The target was protein adenylyltransferase.

Target sequence: MSRDIAQVVREKREEILRISASHGAHNGRVFGSVARGEAGPDSDVDFLVDMGPEHSPWFPGGLLMDLQDLLGCQVDILTEDALHWYIRDRVLEEAVPL

Starting nanobody, numbered sequentially along the chain: QVQLVETGGGLVQPGGSLRLSCTASGFTISDYYMHWVRQAPGKGLEWLSSINKNRGLTSYADSVKGRFTISRDNAKNTLYLQMNSLQPDDTAVYFCARFGSYYDGEYDYYWGQGTQVTVSS

This is the structural model for those sequences.
């Protein structure tokens, strides 16, 4: 229970959304093992976000760092156009809104 | 005065390695998120890697994951980027940068002058 990252993500949902918005991201979704209900204690958390045209050239570095601070684990962040073509459809089908 | 100075660039053959350094003055690097970004000729800035404050968690862009390693030496107040398996597409000016966390409310970005990396046979 102390390492249930899926529960931590649910509990911190609103803060994740506020932090994402502060970096210009919206429509935050979770994919990967957390979305599939397969996350273990050492799992990364994978987020899919949409970005407006006005975001910093440092994106996604700052958002990654803020979310890693919040969640205490590795975080990955992708946008739809950054998805590798091979996995794109699978990721979009499994992604779950925050 | 906050300053970041990048060094270690140069000319290297494809497949080669370089280690870039970024020496910070005016602040303690472990108190901030630190980044490496690059700008290839005629292109915009590309984020490469970041290191979290205190805990040292790292993240990488897919284009460099497995080839580049970010690290820091807090005693020397210096950030590093170890670059292996360099290819011509890695040719760029490389910059280190600092910014604060969401909770600090600090939105100013500081970055250095950059160091040129050229990968050519």
């Amino acid at each position: 229970m102390s390492r249930d990252i899926a529960q931590v993500v649910r509990e911190k949902r609103e803060e994740i959304l506020r932090i994402s918005a502060s970096h210009g991201a919206h429509n935050g979704r979770v994919f990967g093992s957390v979305a599939r209900g397969e996350a273990g204690p050492d799992s990364d958390v994978d987020f899919l976000v949409d970005m407006g045209p006005e975001h910093s050239p440092w994106f996604p570095g700052g958002l990654l760092m803020d979310l890693q601070d919040l969640l205490g684990c590795q975080v990955d962040i992708l946008t739809e156009d950054a998805l590798h073509w091979y996995i794109r459809d699978r990721v979009l089908e499994e992604a779950v809104p925050l | 005065q906050v300053q970041l100075v990048e060094t270690g660039g140069g000319l290297v053959q494809p497949g080669g390695s370089l280690r870039l350094s970024c020496t910070a003055s005016g602040f303690t690097i472990s108190d901030y998120y630190m980044h490496w970004v690059r700008q290839a000729p005629g292109k915009g800035l590309e984020w490469l890697s970041s290191i979290n404050k205190n805990r040292g968690l790292t993240s990488y862009a897919d284009s460099v994951k497995g080839r580049f390693t970010i690290s820091r030496d807090n005693a020397k107040n210096t950030l590093y980027l170890q670059m292996n398996s360099l290819q011509p597409d890695d040719t760029a000016v490389y910059f280190c940068a600092r910014f604060g966390s969401y909770y600090d409310g600090e939105y100013d970005y500081y970055w250095g002058q950059g160091t040129q990396v050229t990968v050519s046979s």

All structures and binding outcomes here were predicted from modelled complexes, not measured.

The first mutant changed the binder's leucine 57 to tyrosine and serine 59 to threonine, and its predicted affinity decreased. Tyr57, in CDR2, kept leucine's contact with target Gln68, reached Gly72 and Cys73, and hydrogen-bonded to the Gly72 backbone. Thr59 lay against target Leu64 and Met65 but gave up serine's hydrogen bond to Gln68. That loss may have outweighed the gains, though the replacements were not separated. The starting design remained the parent.

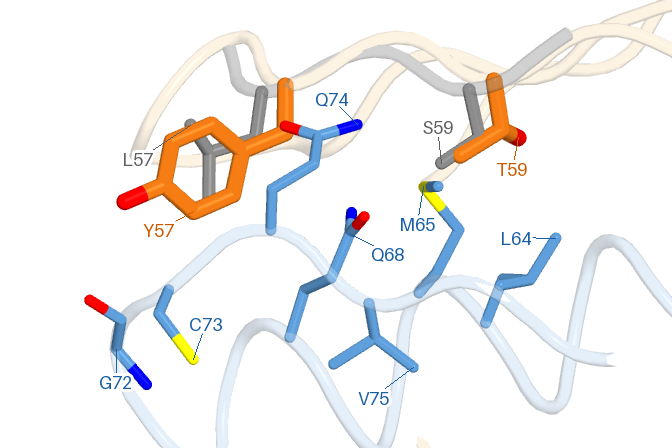
Leucine 57 to tyrosine and serine 59 to threonine near target Leu64, Met65, Gln68 and Gly72, with old side chains gray, new ones orange and target residues blue. These views use one predicted model apiece and draw its polar contacts as dashes; some don't hold up in repeat predictions, and the text doesn't count them.

With tyrosine 33 changed to asparagine and arginine 55 to aspartate, the binder was predicted to bind about equally well. In CDR1, Asn33 still touched target Met65 but lost tyrosine's hydrogen bonds to Asp66, Asp69 and the Met65 backbone. Position 55 lost its salt bridge to target Asp69. Binder Asn52 gained a hydrogen bond to target Gln68, which hardly explained why so much loss was tolerated. Neither replacement was kept.

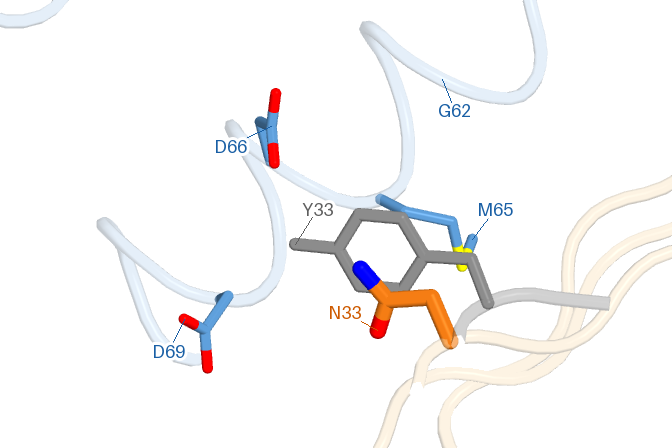
Tyrosine 33 to asparagine, beside target Met65, Asp66 and Asp69.

For the tyrosine 109 to isoleucine mutant, modelled binding stayed about the same. Either side chain at this CDR3 position rested against target Trp58, suggesting that a branched hydrocarbon could stand in for the ring. Packing of binder His35 on target Gly61, and of binder Tyr102 on target Asp66, lapsed at little apparent cost. The parent was retained.

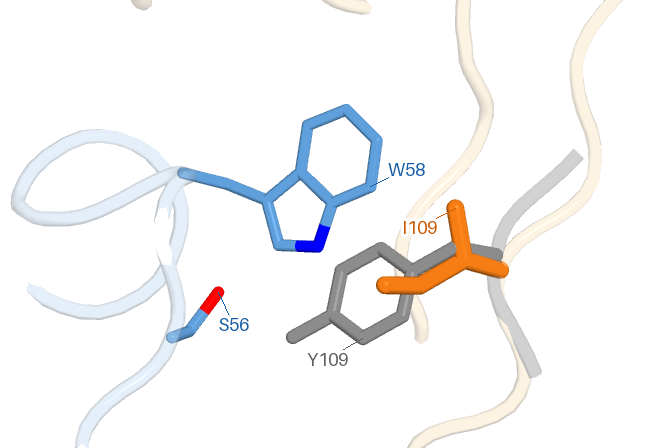
Tyrosine 109 to isoleucine, with target Ser56 and Trp58.

The leucine 57 to methionine mutant's predicted affinity increased. Leucine had touched only target Gln68, whereas methionine also reached Cys73 and Gln74 in the loop beyond that helix. Its longer, flexible side chain probably let it settle along a surface that leucine fell short of. This mutant became the parent.

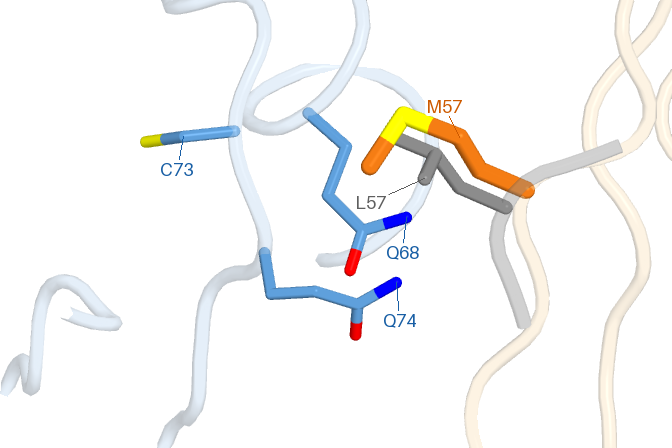
Leucine 57 to methionine, with target Gln68, Cys73 and Gln74.

When lysine 53 went to arginine and phenylalanine 99 to aspartate, the binder was predicted to bind better. Lys53 had only grazed target Asp69, while Arg53 formed a salt bridge with it. In CDR3, Phe99 had lain against target His23 and Gly62; Asp99 instead touched target Trp58 and hydrogen-bonded to it, as a carboxylate can with an indole NH. Binder Asn52 also switched its hydrogen bond from target Asp69 to Gln68. Either replacement could have supplied the gain, and both were carried forward.

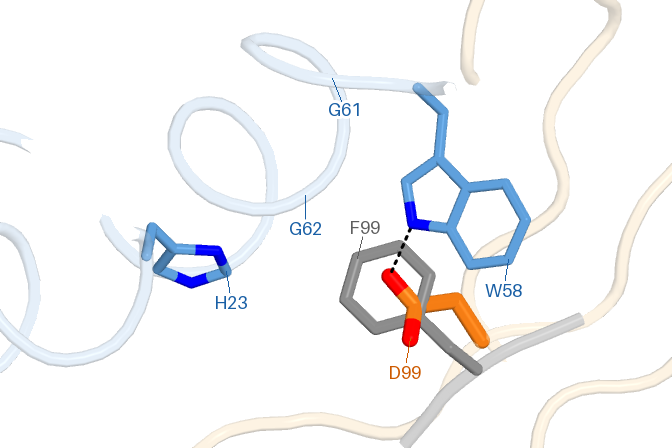
Phenylalanine 99 to aspartate, among target His23, Trp58, Gly61 and Gly62.

For the mutant with arginine 53 to histidine and tyrosine 102 to aspartate, predicted binding deteriorated sharply. His53 could not maintain the salt bridge to target Asp69. Tyr102, in CDR3, had covered target Ile19 and Ser22 and made a backbone hydrogen bond to Asp66, but Asp102 found no lasting partner. A short, charged side chain seemed a poor match for hydrophobic Ile19 and acidic Asp66, although the loss at 53 may also have mattered. The parent stood.

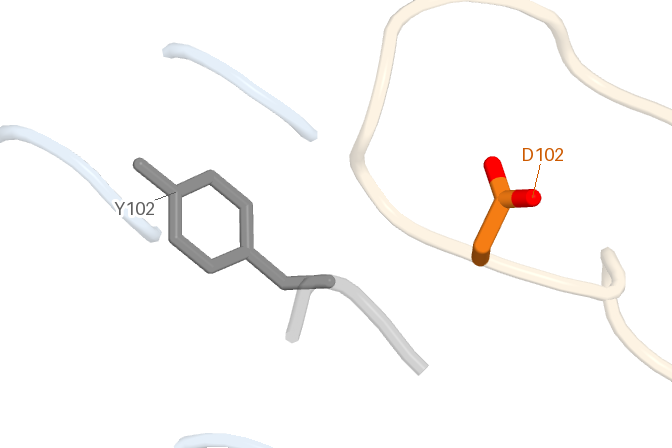
Tyrosine 102 to aspartate, with the old binder laid onto the new pose and no target residue near enough to draw.

Changing aspartate 99 to tyrosine and tyrosine 102 to tryptophan greatly decreased the computed affinity. Tyr99 left target Trp58 for His23 and Gly62, and the binder's His35 and Trp47 also lost their packing on Trp58. Trp102 preserved most of what tyrosine had done, including contact with target Ile19 and Ser22. The disruption around Trp58 therefore looked the likelier cause, though the bulkier ring at 102 could not be cleared. Both replacements were dropped.

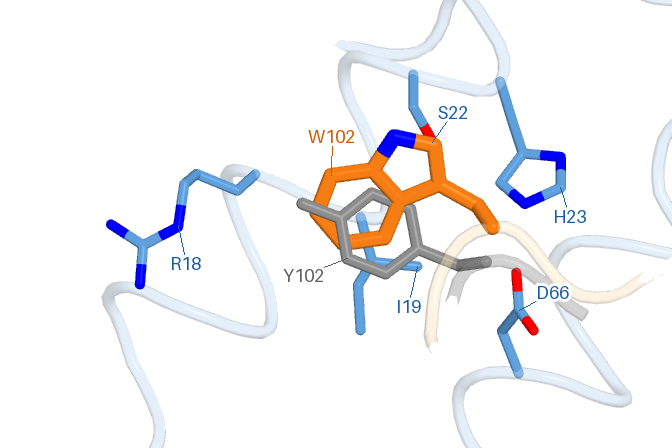
Tyrosine 102 to tryptophan, near target Arg18, Ile19, Ser22 and Asp66.

With tyrosine 109 changed to proline, the binder was expected to bind far worse. Proline still touched target Trp58, and the only contact lost was the hydrogen bond from binder Asn52 to target Gln68, so the contacts explained little. Since isoleucine had been tolerated here, proline's constrained backbone and missing amide hydrogen may have disturbed the base of CDR3. The parent kept Tyr109.

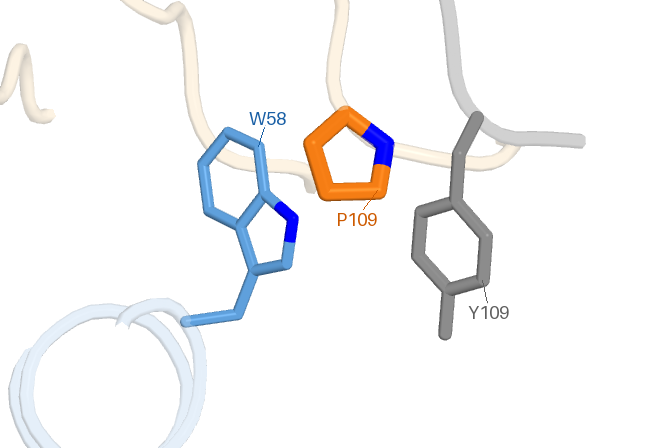
Tyrosine 109 to proline, beside target Trp58.

For the mutant with glycine 56 to lysine and methionine 57 to tyrosine, predicted binding improved. Neither residue at 56 made steady contact with the target. Tyr57 lay across target Gln68, Gly72 and Cys73 and hydrogen-bonded to the backbone of Gly72 and Cys73, pairing a broad ring with a polar tip. Binder Asn52 meanwhile left target Met65 and bonded to Asp69. Tyr57 was the more plausible contributor, though an indirect effect of Lys56 remained possible. Its earlier poor showing may thus have reflected the accompanying Thr59 or the different parent. Lys56 and Tyr57 both entered the parent.

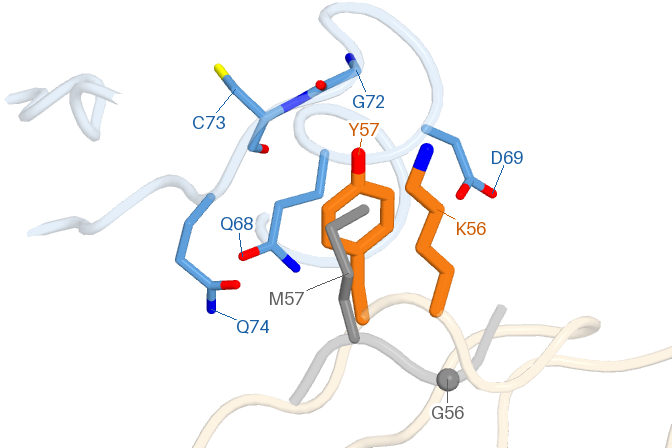
Methionine 57 to tyrosine and glycine 56 to lysine, with target Gln68, Gly72, Cys73 and Gln74.

The alanine 97 to phenylalanine mutant's predicted affinity fell steeply. Alanine's methyl group, at the start of CDR3, had sat against target Trp58. With phenylalanine, the complex could not be modelled reliably, so no new contacts could be read. A large ring probably had no room in this closely packed spot, and Ala97 stayed.

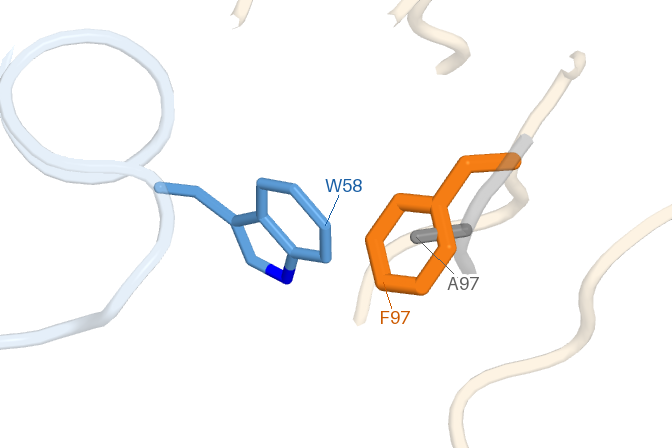
Alanine 97 to phenylalanine, beside target Trp58.

When serine 30 went to asparagine and aspartate 99 to phenylalanine, the binder was predicted to bind much worse. Position 30, in CDR1, had no stable target contact either way. Phe99 touched target Trp58 and Gly62 but could not replace aspartate's hydrogen bond. Packing was also lost between binder His35, Ser50 and Trp111 and target Trp58, Gly61 and Pro57, respectively. This pointed to position 99 without excluding a cost from Asn30. The parent was unchanged.

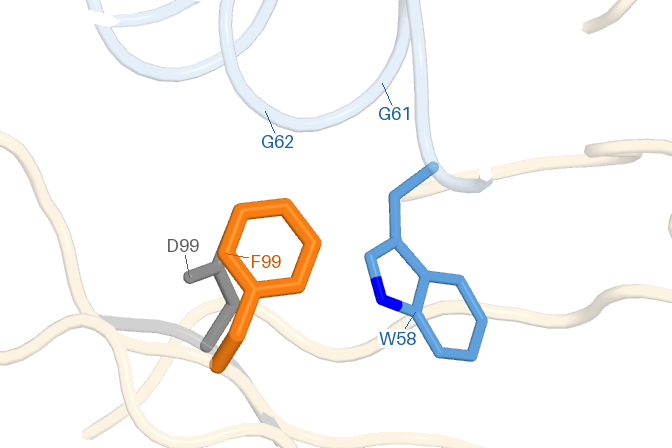
Aspartate 99 to phenylalanine, with target Trp58, Gly61 and Gly62.

For the mutant with tyrosine 103 to threonine and tyrosine 109 to glutamate, modelled binding deteriorated. In CDR3, Tyr103 had hydrogen-bonded to target Glu15 and leaned on Glu15 and Ile19; the shorter threonine held neither. Its neighbour Tyr102 also lost its grip on target Ile19, Ser22 and Asp66, suggesting that the adjacent tyrosines supported each other. Glu109 still touched target Trp58, though its charge may have added to the penalty. Neither replacement was adopted.

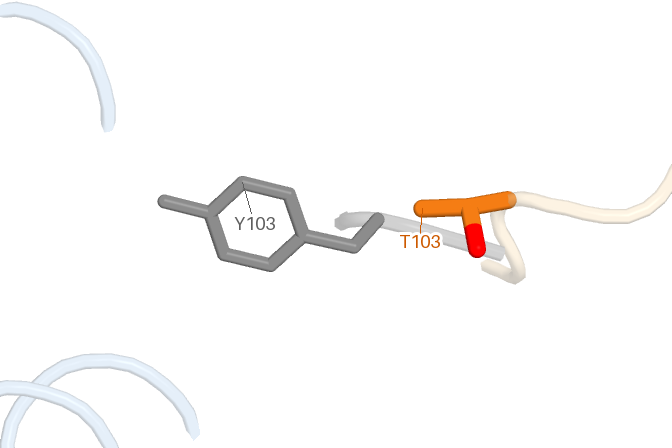
Tyrosine 103 to threonine, with the old binder laid onto the new pose and no target residue within drawing range.

The serine 50 to glutamine mutant's computed affinity decreased greatly. Ser50, in CDR2, had fitted against target Gly61 and Met65, and the mutant gave no trustworthy binding arrangement. Because glycine has no side chain, a partner can approach a helix very closely there, which probably left too little space for glutamine. The parent kept serine.

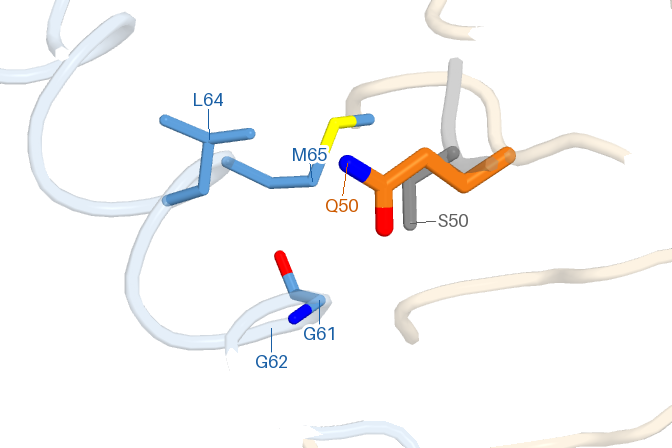
Serine 50 to glutamine, near target Gly61, Gly62, Leu64 and Met65.

With serine 50 changed to arginine and arginine 53 to histidine, the binder was predicted to bind far worse. Again it could not be placed on the target with confidence. Arg53 only brushed target Asp69 in this parent, so it seemed to have little to lose. Crowding of Arg50 against target Gly61 and Met65 was the likelier explanation, in line with the glutamine result. Both replacements were discarded.

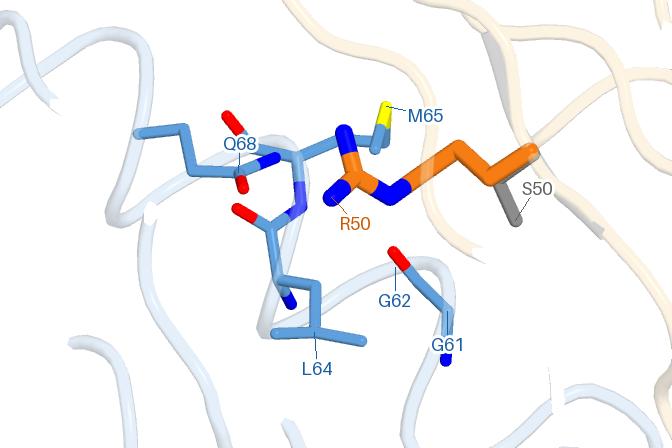
Serine 50 to arginine, with the mutant laid onto the parent's pose near target Gly61, Leu64, Met65 and Gln68.

For aspartate 99 to phenylalanine on its own, predicted binding deteriorated. Phe99 lay against target His23 and Gly62, giving up the hydrogen bond and packing with Trp58, and binder His35, Ser50 and Trp111 again lost contacts. This mutant isolated position 99 and showed that the predictions preferred aspartate there, plausibly because it helped seat target Trp58 among the surrounding binder residues. Asp99 was retained.

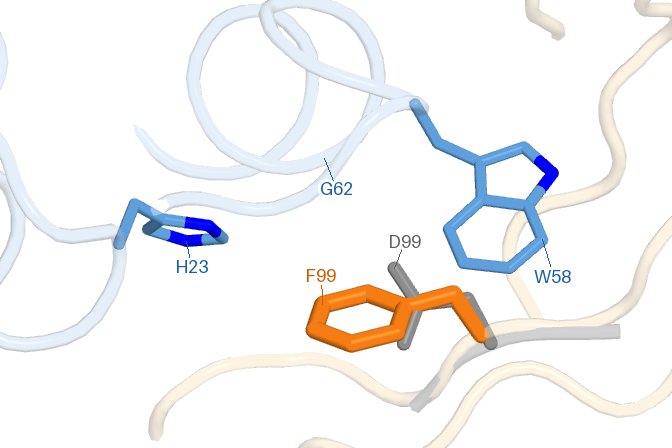
Aspartate 99 to phenylalanine, with target His23, Trp58 and Gly62.

Changing asparagine 52 to leucine and tyrosine 57 to aspartate sharply decreased the predicted affinity. Leu52 touched target Met65 and Asp69 but could not make asparagine's hydrogen bond to Asp69. Asp57 merely skimmed target Gln68 and Gln74, losing tyrosine's packing and backbone hydrogen bonds at Gly72 and Cys73. Both losses probably loosened CDR2, in unknown proportions, and the parent stood.

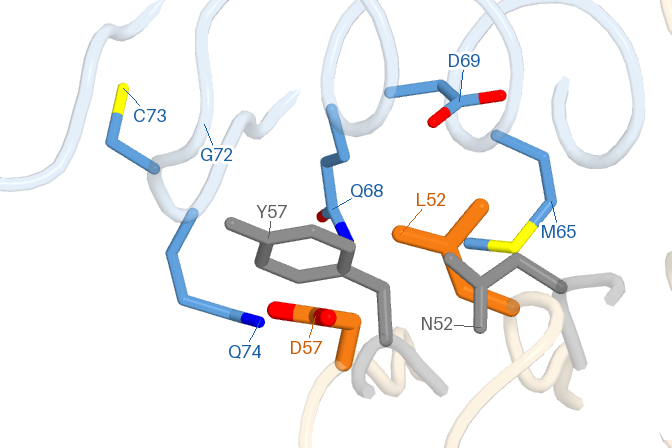
Tyrosine 57 to aspartate and asparagine 52 to leucine, with target Met65, Gln68, Asp69, Gly72 and Cys73.

The best design overall therefore carried lysine 53 to arginine, glycine 56 to lysine, leucine 57 to tyrosine and phenylalanine 99 to aspartate. It was predicted to bind far better than the starting nanobody, and its interface was modelled with confidence.

Final sequence: QVQLVETGGGLVQPGGSLRLSCTASGFTISDYYMHWVRQAPGKGLEWLSSINRNRKYTSYADSVKGRFTISRDNAKNTLYLQMNSLQPDDTAVYFCARDGSYYDGEYDYYWGQGTQVTVSS

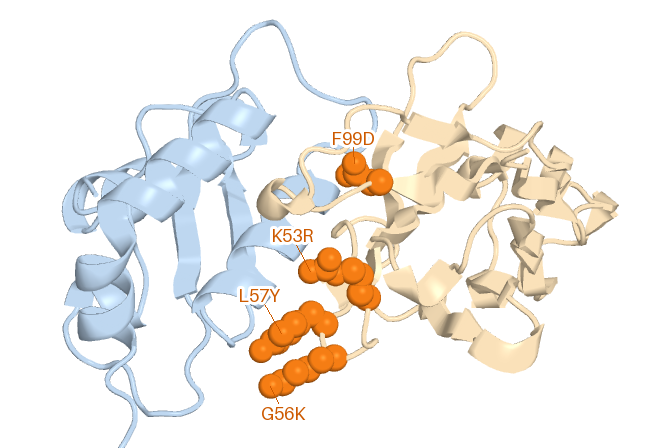
The whole final complex, with the target pale blue, the binder pale orange and the side chains that differ from the start as orange spheres.

Taken together, the predictions favored a binder that surrounded target Trp58 with hydrophobic surface while offering it a polar partner. The binder's Val37, Trp47, Ala97, Tyr109 and Trp111 provided the surface, and His35 and Asp99 the hydrogen bonds. Small side chains were preferred at 97 and at 50, where the binder met target Gly61 and Met65.

Around that centre, the predictions favored a long or aromatic residue at binder position 57, reaching the target loop from Gly72 to Gln74. They also favored designs that kept polar Asn52 and Ser59 facing target Asp69 and Gln68, and Tyr102 and Tyr103 against the target helix bearing Glu15, Ile19 and Ser22. The binder's Tyr33 and Arg55 appeared replaceable, and the separate value of Arg53 and Lys56 was never established. The changes to avoid, by these predictions, were added bulk at 50 or 97, an aromatic ring at 99, proline at 109 and, on the less certain evidence of paired replacements, short polar or acidic side chains at 57, 102 and 103.